The target is a bacterial SnoaL-like domain-containing protein.

Target sequence: MTTDEMSAITRLHAELEQNGEYEPLIATLVDEPIFEFHPPGGQLRGGDTLRRFYTRFLREFMPLVEETILIGEWATPDACVHEYQLRLRIDGQLENHQLMGSIYGSEDRIGGERLYGGERLMDLMLGEFKSELVPIEGRTQWAIE

Starting minibinder sequence: MESKEEKPKRETRELGIALLLRIIAKRGEKEYAEEVGKKLGVSPKVTEAFYKIVVEKDLSREESLKAFKKLLEENS

All structures and changes in binding described here are computed predictions, not measurements.

## Mutant 1: L15->F

Variant L15->F has lower predicted target affinity than the starting design, which remains the current lead. On binder helix 1, L15 lies against target D4, E5 and A8. Phenylalanine reaches the same residues, but binder L65 loses its contact with target E5, so the larger ring may disturb the fit nearby.

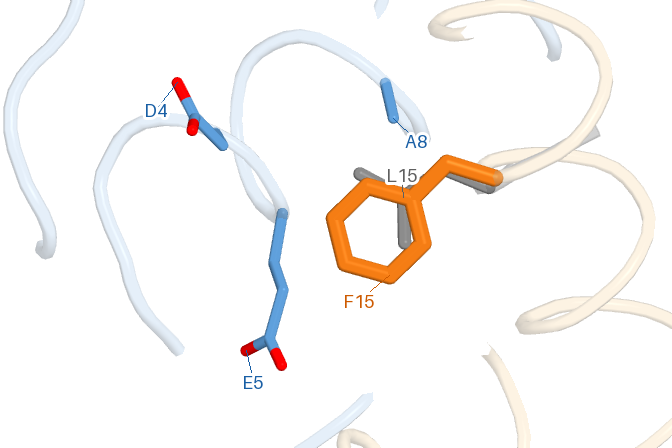
L15->F beside target D4, E5 and A8, with the old side chain gray, the new one orange and target residues blue. In every panel, a dashed line is a polar contact in that particular model; a bond that most other predictions lack is treated as absent in the text.

## Mutant 2: L40->R

Scoring of L40->R places it above the current lead in predicted binding. The leucine on binder helix 2 only grazes target L12, L16 and P24, whereas arginine forms salt bridges with target E15 and E21. Binder R22 also pairs with target D108, although binder R13 and L20 give up some packing. A long, positive side chain plausibly suits this acidic patch, at least in the present binder. The replacement is carried forward.

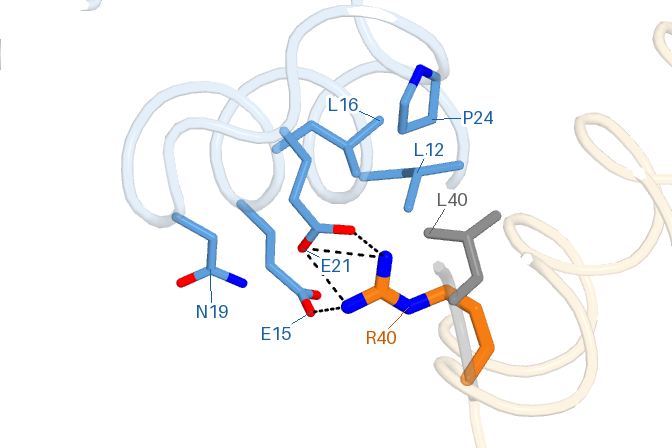
L40->R among target L12, E15, L16, N19, E21 and P24.

## Mutant 3: R22->P/K39->T/R40->M/L65->K

What is modeled here is R22->P/K39->T/R40->M/L65->K, and it appears to impair binding severely. In the current lead, binder R22 pairs with target D108, K39 with target E21, and R40 with target E15 and E21, while L65 touches target E5. The mutant cannot be placed reliably on the target. Removing three charged partners and putting proline into helix 1 could both hurt, but their effects cannot be separated.

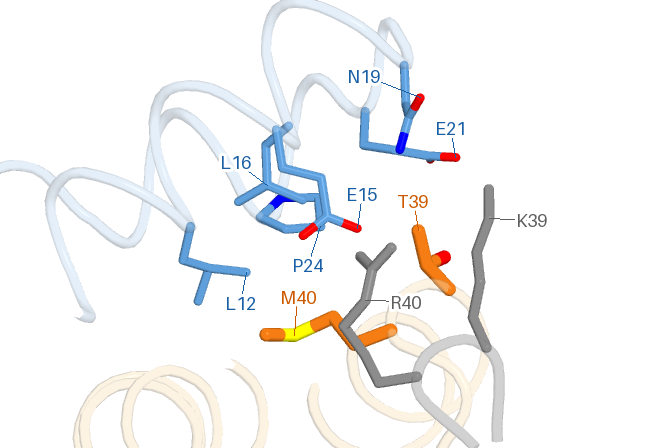
R40->M/K39->T near target L12, E15, L16, N19, E21 and P24.

## Mutant 4: K39->W

Variant K39->W has far lower predicted affinity than the current lead. On binder helix 2, K39 rests against target E21 and forms a salt bridge with it. Tryptophan lies against target P24 instead, and binder Y32 gains a hydrogen bond to the backbone of target E23. These contacts apparently cannot make up for trading a charge pair for a bulky ring.

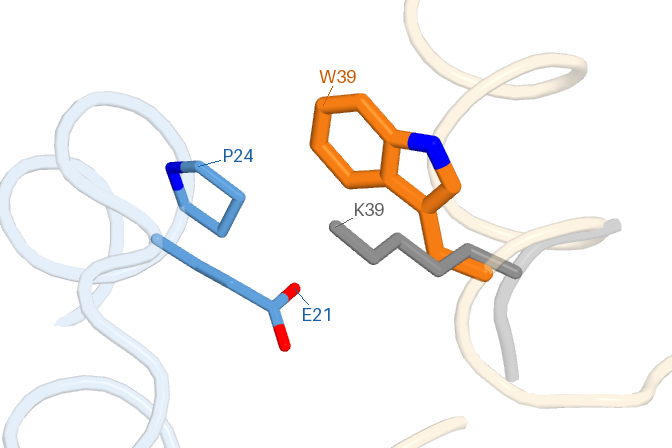
K39->W with target E21 and P24.

## Mutant 5: R13->A/L15->F/R40->L/R61->K

Scoring puts R13->A/L15->F/R40->L/R61->K far below the current lead in predicted binding. Binder positions 13 and 40 lose their salt bridges to target E15, and position 40 also loses target E21, settling against target L16 and P24. Binder F15 keeps the leucine's neighbors, while K61 on helix 4 pairs with target E5 and D108. The whole binder shifts. The lost charge pairs are a plausible cause, though no single replacement can take the blame.

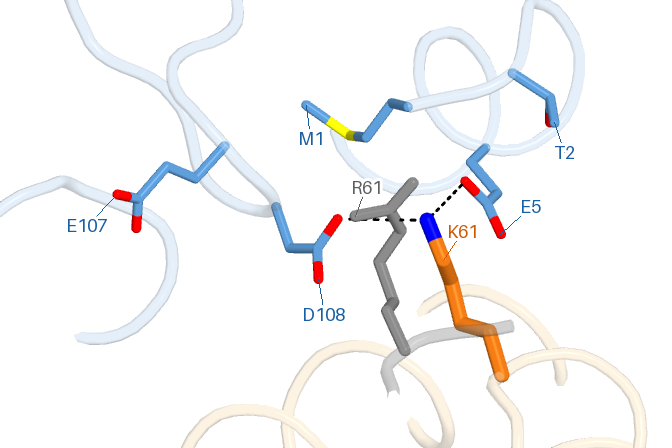
R61->K with target M1, T2, E5, E107 and D108.

## Mutant 6: L19->K

The modeled replacement is L19->K, and it appears to weaken binding greatly. L19 on binder helix 1 sits against target E5, so lysine might look like a natural partner, yet no dependable bound arrangement emerges. Glutamate has a nonpolar stem as well as a charged tip, and leucine may provide close packing that a flexible, charged lysine cannot.

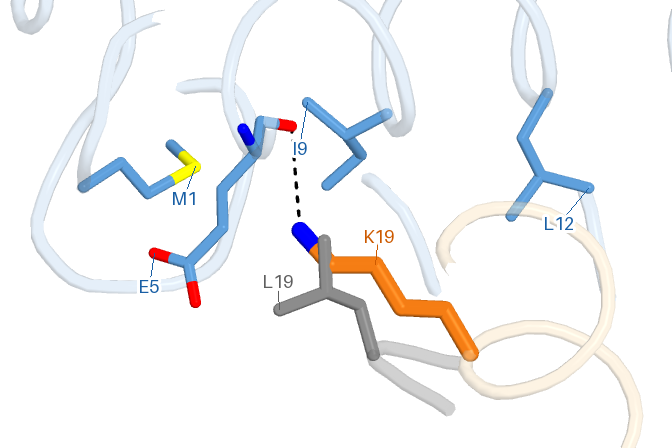
L19->K near target M1, E5, I9 and L12.

## Mutant 7: L15->F/I23->M/R27->Y/R61->E

Predicted affinity for L15->F/I23->M/R27->Y/R61->E is far lower than for the current lead. Beforehand, binder L15 covers target D4, E5 and A8, I23 touches target R109, R27 touches target A27, and R61 pairs with target E5. The mutant's placement is too uncertain to assign new contacts. Glutamate at 61 would probably repel target E5 and D108, but L15->F is already unfavorable alone, and the other two may contribute.

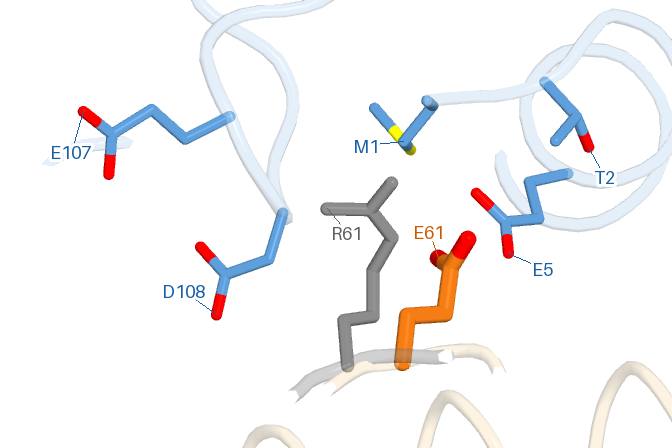
R61->E, laid onto the earlier design's pose, with target M1, T2, E5, E107 and D108.

## Mutant 8: L15->N

Scoring of L15->N places its predicted binding far below that of the current lead. Leucine's packing against target D4, E5 and A8 gives way to a model with no trustworthy interface. Asparagine is close to leucine in size but polar. Taken with the phenylalanine result, this suggests that the site needs both nonpolar character and a particular shape.

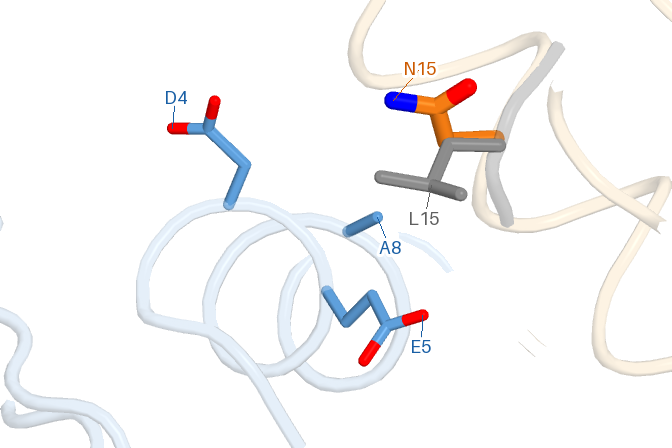
L15->N beside target D4, E5 and A8.

## Mutant 9: L15->A/R27->K/K39->R/R61->D

In this case the model is of L15->A/R27->K/K39->R/R61->D, and binding appears to suffer badly. No convincing complex emerges, so any explanation rests on the old contacts. Binder positions 27 and 39 keep their charge, but alanine offers less surface to target D4, E5 and A8, and aspartate puts an acid where R61 pairs with target E5. Those two are the likelier culprits, though neither is tested alone.

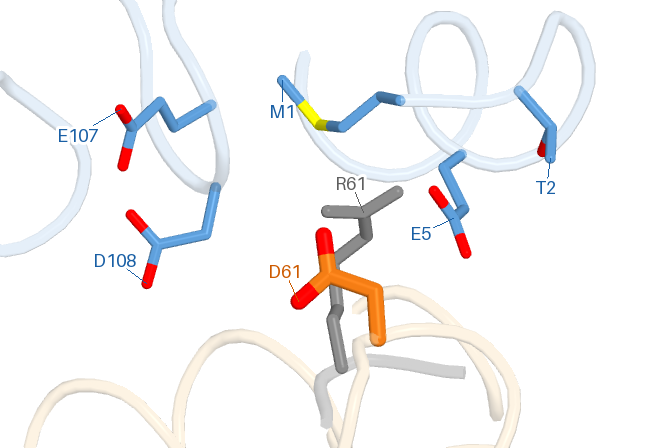
R61->D, overlaid on the earlier design's pose, with target M1, T2, E5, E107 and D108.

## Mutant 10: K39->H

Variant K39->H has lower computed affinity than the current lead. Lysine's packing and salt bridge with target E21 dwindle to a glancing contact. Histidine is shorter and mostly uncharged at neutral pH, so, as with tryptophan, losing the charge pair is a reasonable explanation.

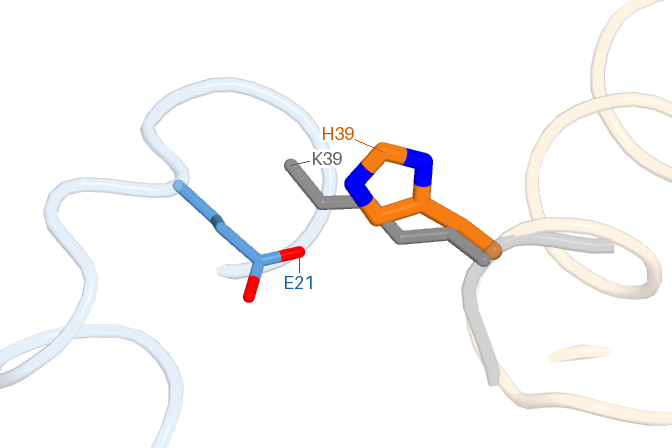
K39->H next to target E21.

## Mutant 11: R61->M

Scoring places R61->M below the current lead in predicted binding. Methionine preserves packing against target M1 and D108 but loses both the packing and the salt bridge with target E5. Binder L19 picks up target I9, apparently without compensating. This suggests that arginine's charged tip matters in addition to its long stem.

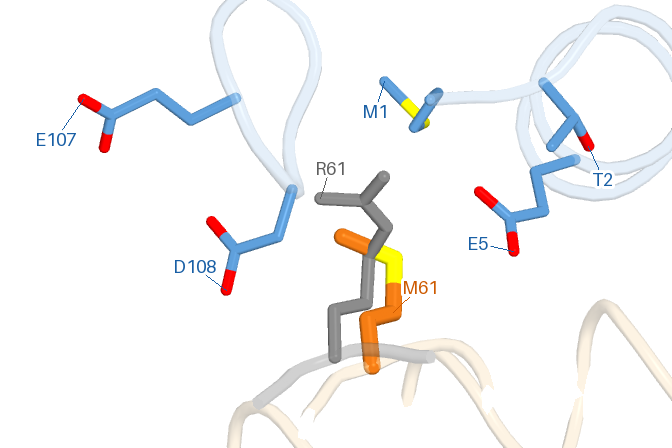
R61->M among target M1, T2, E5, E107 and D108.

## Mutant 12: L65->R

What is modeled is L65->R, and it appears to leave binding about the same. L65 on binder helix 4 touches target E5, whereas arginine finds no lasting partner despite that nearby acid. Binder Y32 gains contact with target P24. The leucine contact seems dispensable, but the replacement brings no clear benefit and is not kept.

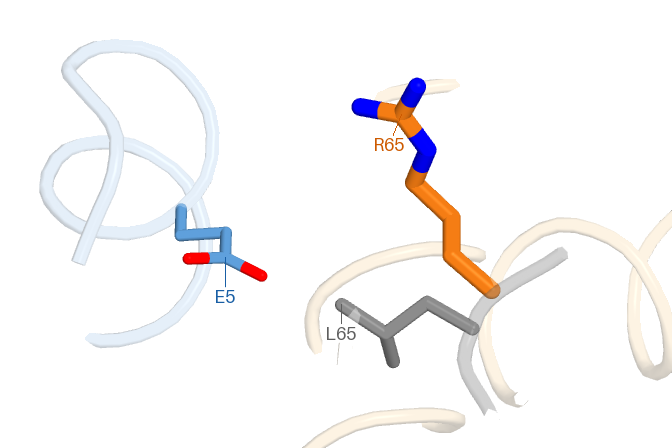
L65->R near target E5.

## Mutant 13: A33->M

Variant A33->M has higher predicted affinity than the current lead and is carried forward. Neither residue at this site on binder helix 2 makes a persistent target contact. Elsewhere, binder K26 gains a salt bridge to target D108, while binder R40 loses its bridge to target E15. That exchange does not clearly explain the gain; methionine may act indirectly through the binder's own packing.

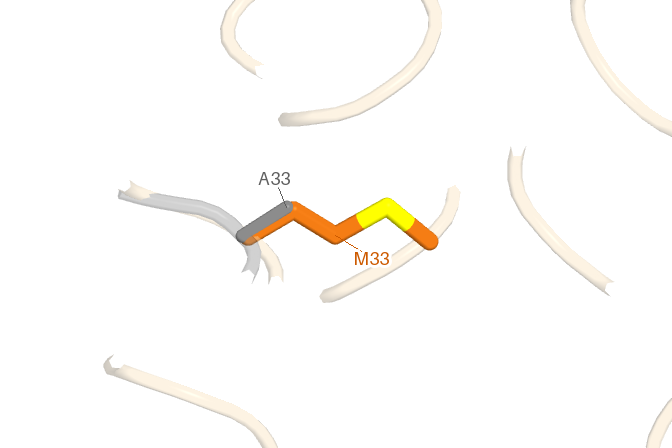
A33->M, with no target residue close enough to be drawn.

## Mutant 14: P8->A/A18->G/I24->L/Y32->L

Scoring of P8->A/A18->G/I24->L/Y32->L places it above the current lead in predicted binding, and all four replacements are kept. On binder helix 1, positions 8 and 18 stay off the target, while L24 now brushes target A27. On helix 2, L32 nestles against target E23 and P24, which the tyrosine only skims.

Binder I23 gains target A27, V36 gains target P24, and L20 trades target P24 for L16, while the bridge from binder K26 to target D108 disappears. A snugger nonpolar fit may explain the gain, but no one replacement can be credited.

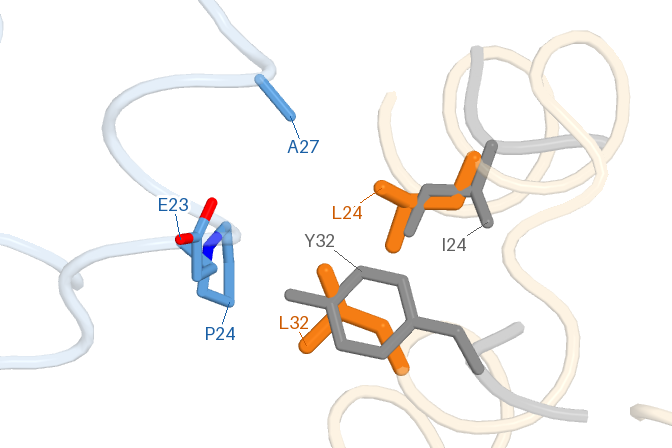
Y32->L/I24->L beside target E23, P24 and A27.

## Mutant 15: R40->L

The reversion R40->L is modeled here, and it appears to leave binding essentially unaffected, so R40 stays. Leucine keeps the contact with target L12 but loses the salt bridges to target E15 and E21, both present in the current lead. Contacts also change at binder L20, I23 and L32, without clearly explaining the tie. Arginine's earlier advantage seems to depend on the surrounding sequence.

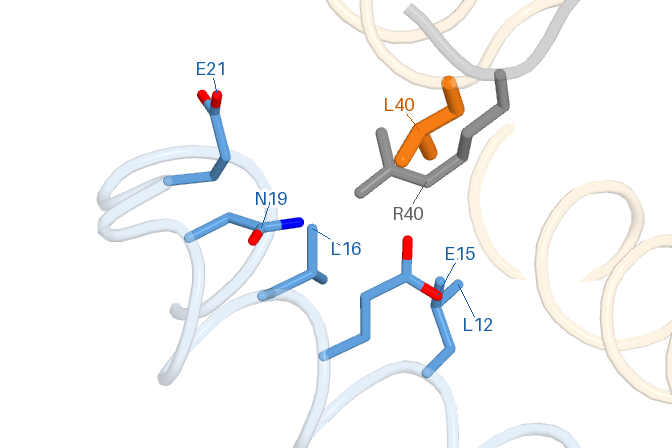
R40->L among target L12, E15, L16, N19 and E21.

## Mutant 16: L20->S/K39->Q/R40->H/L65->Q

Variant L20->S/K39->Q/R40->H/L65->Q has far lower predicted affinity than the current lead, and its position on the target is unresolved. Beforehand, binder L20 lies against target L12 and L16, R40 bridges target E15 and E21, L65 touches target E5, and K39 only just reaches target E21. Since positions 40 and 65 have each tolerated another replacement, suspicion falls on a small, polar serine facing two target leucines, though this remains an inference.

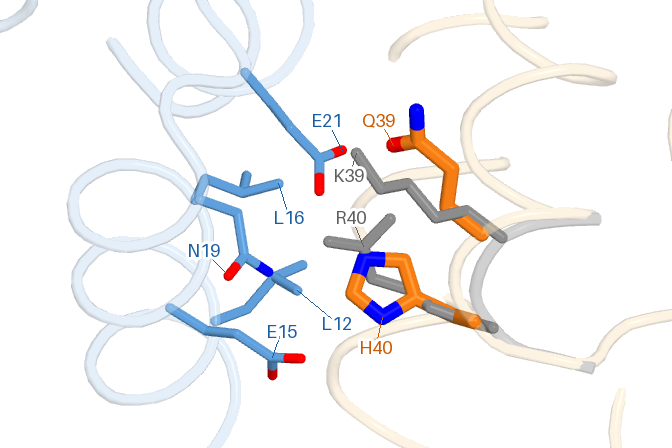
R40->H/K39->Q near target L12, E15, L16, N19 and E21.

## The overall best and what the target wants

The best design is mutant 14, which carries P8->A/A18->G/I24->L/Y32->L/A33->M/L40->R and is predicted to bind far better than the start.

Final sequence: MESKEEKAKRETRELGIGLLLRILAKRGEKELMEEVGKKRGVSPKVTEAFYKIVVEKDLSREESLKAFKKLLEENS

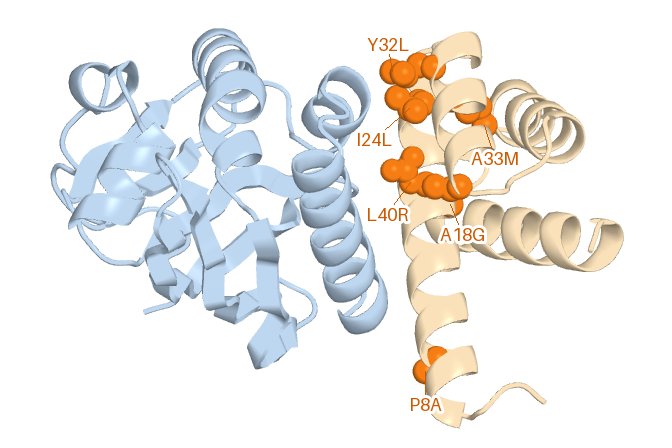
The whole final complex, with the target pale blue, the binder pale orange and side chains that differ from the start as orange spheres.

The predictions favor medium-sized aliphatic side chains along binder helix 1: L15 against target D4, E5 and A8, L19 against target E5, L20 against target L12 and L16, and I23 against target A27 and R109. Binder L32 and V36 extend this surface over target P24. The evidence is most direct for L15 and L19, where single replacements lower predicted affinity.

Around that surface, the predictions favor positive side chains that reach target acids. Binder R61 pairs with target E5, R13 with target E15, R22 with target D108, and R40 with target E15 and E21. Their value can depend on context: leucine does about as well at 40 in the final design, and binder K39 matters in an earlier lead but ends up hardly contacting target E21.

The models argue against aromatic or polar residues at binder position 15, lysine at 19, neutral rings at 39 while it pairs with target E21, and loss of the positive charge at 61. Acids at 61, proline at 22 and serine at 20 also look risky, although each appears only alongside other replacements.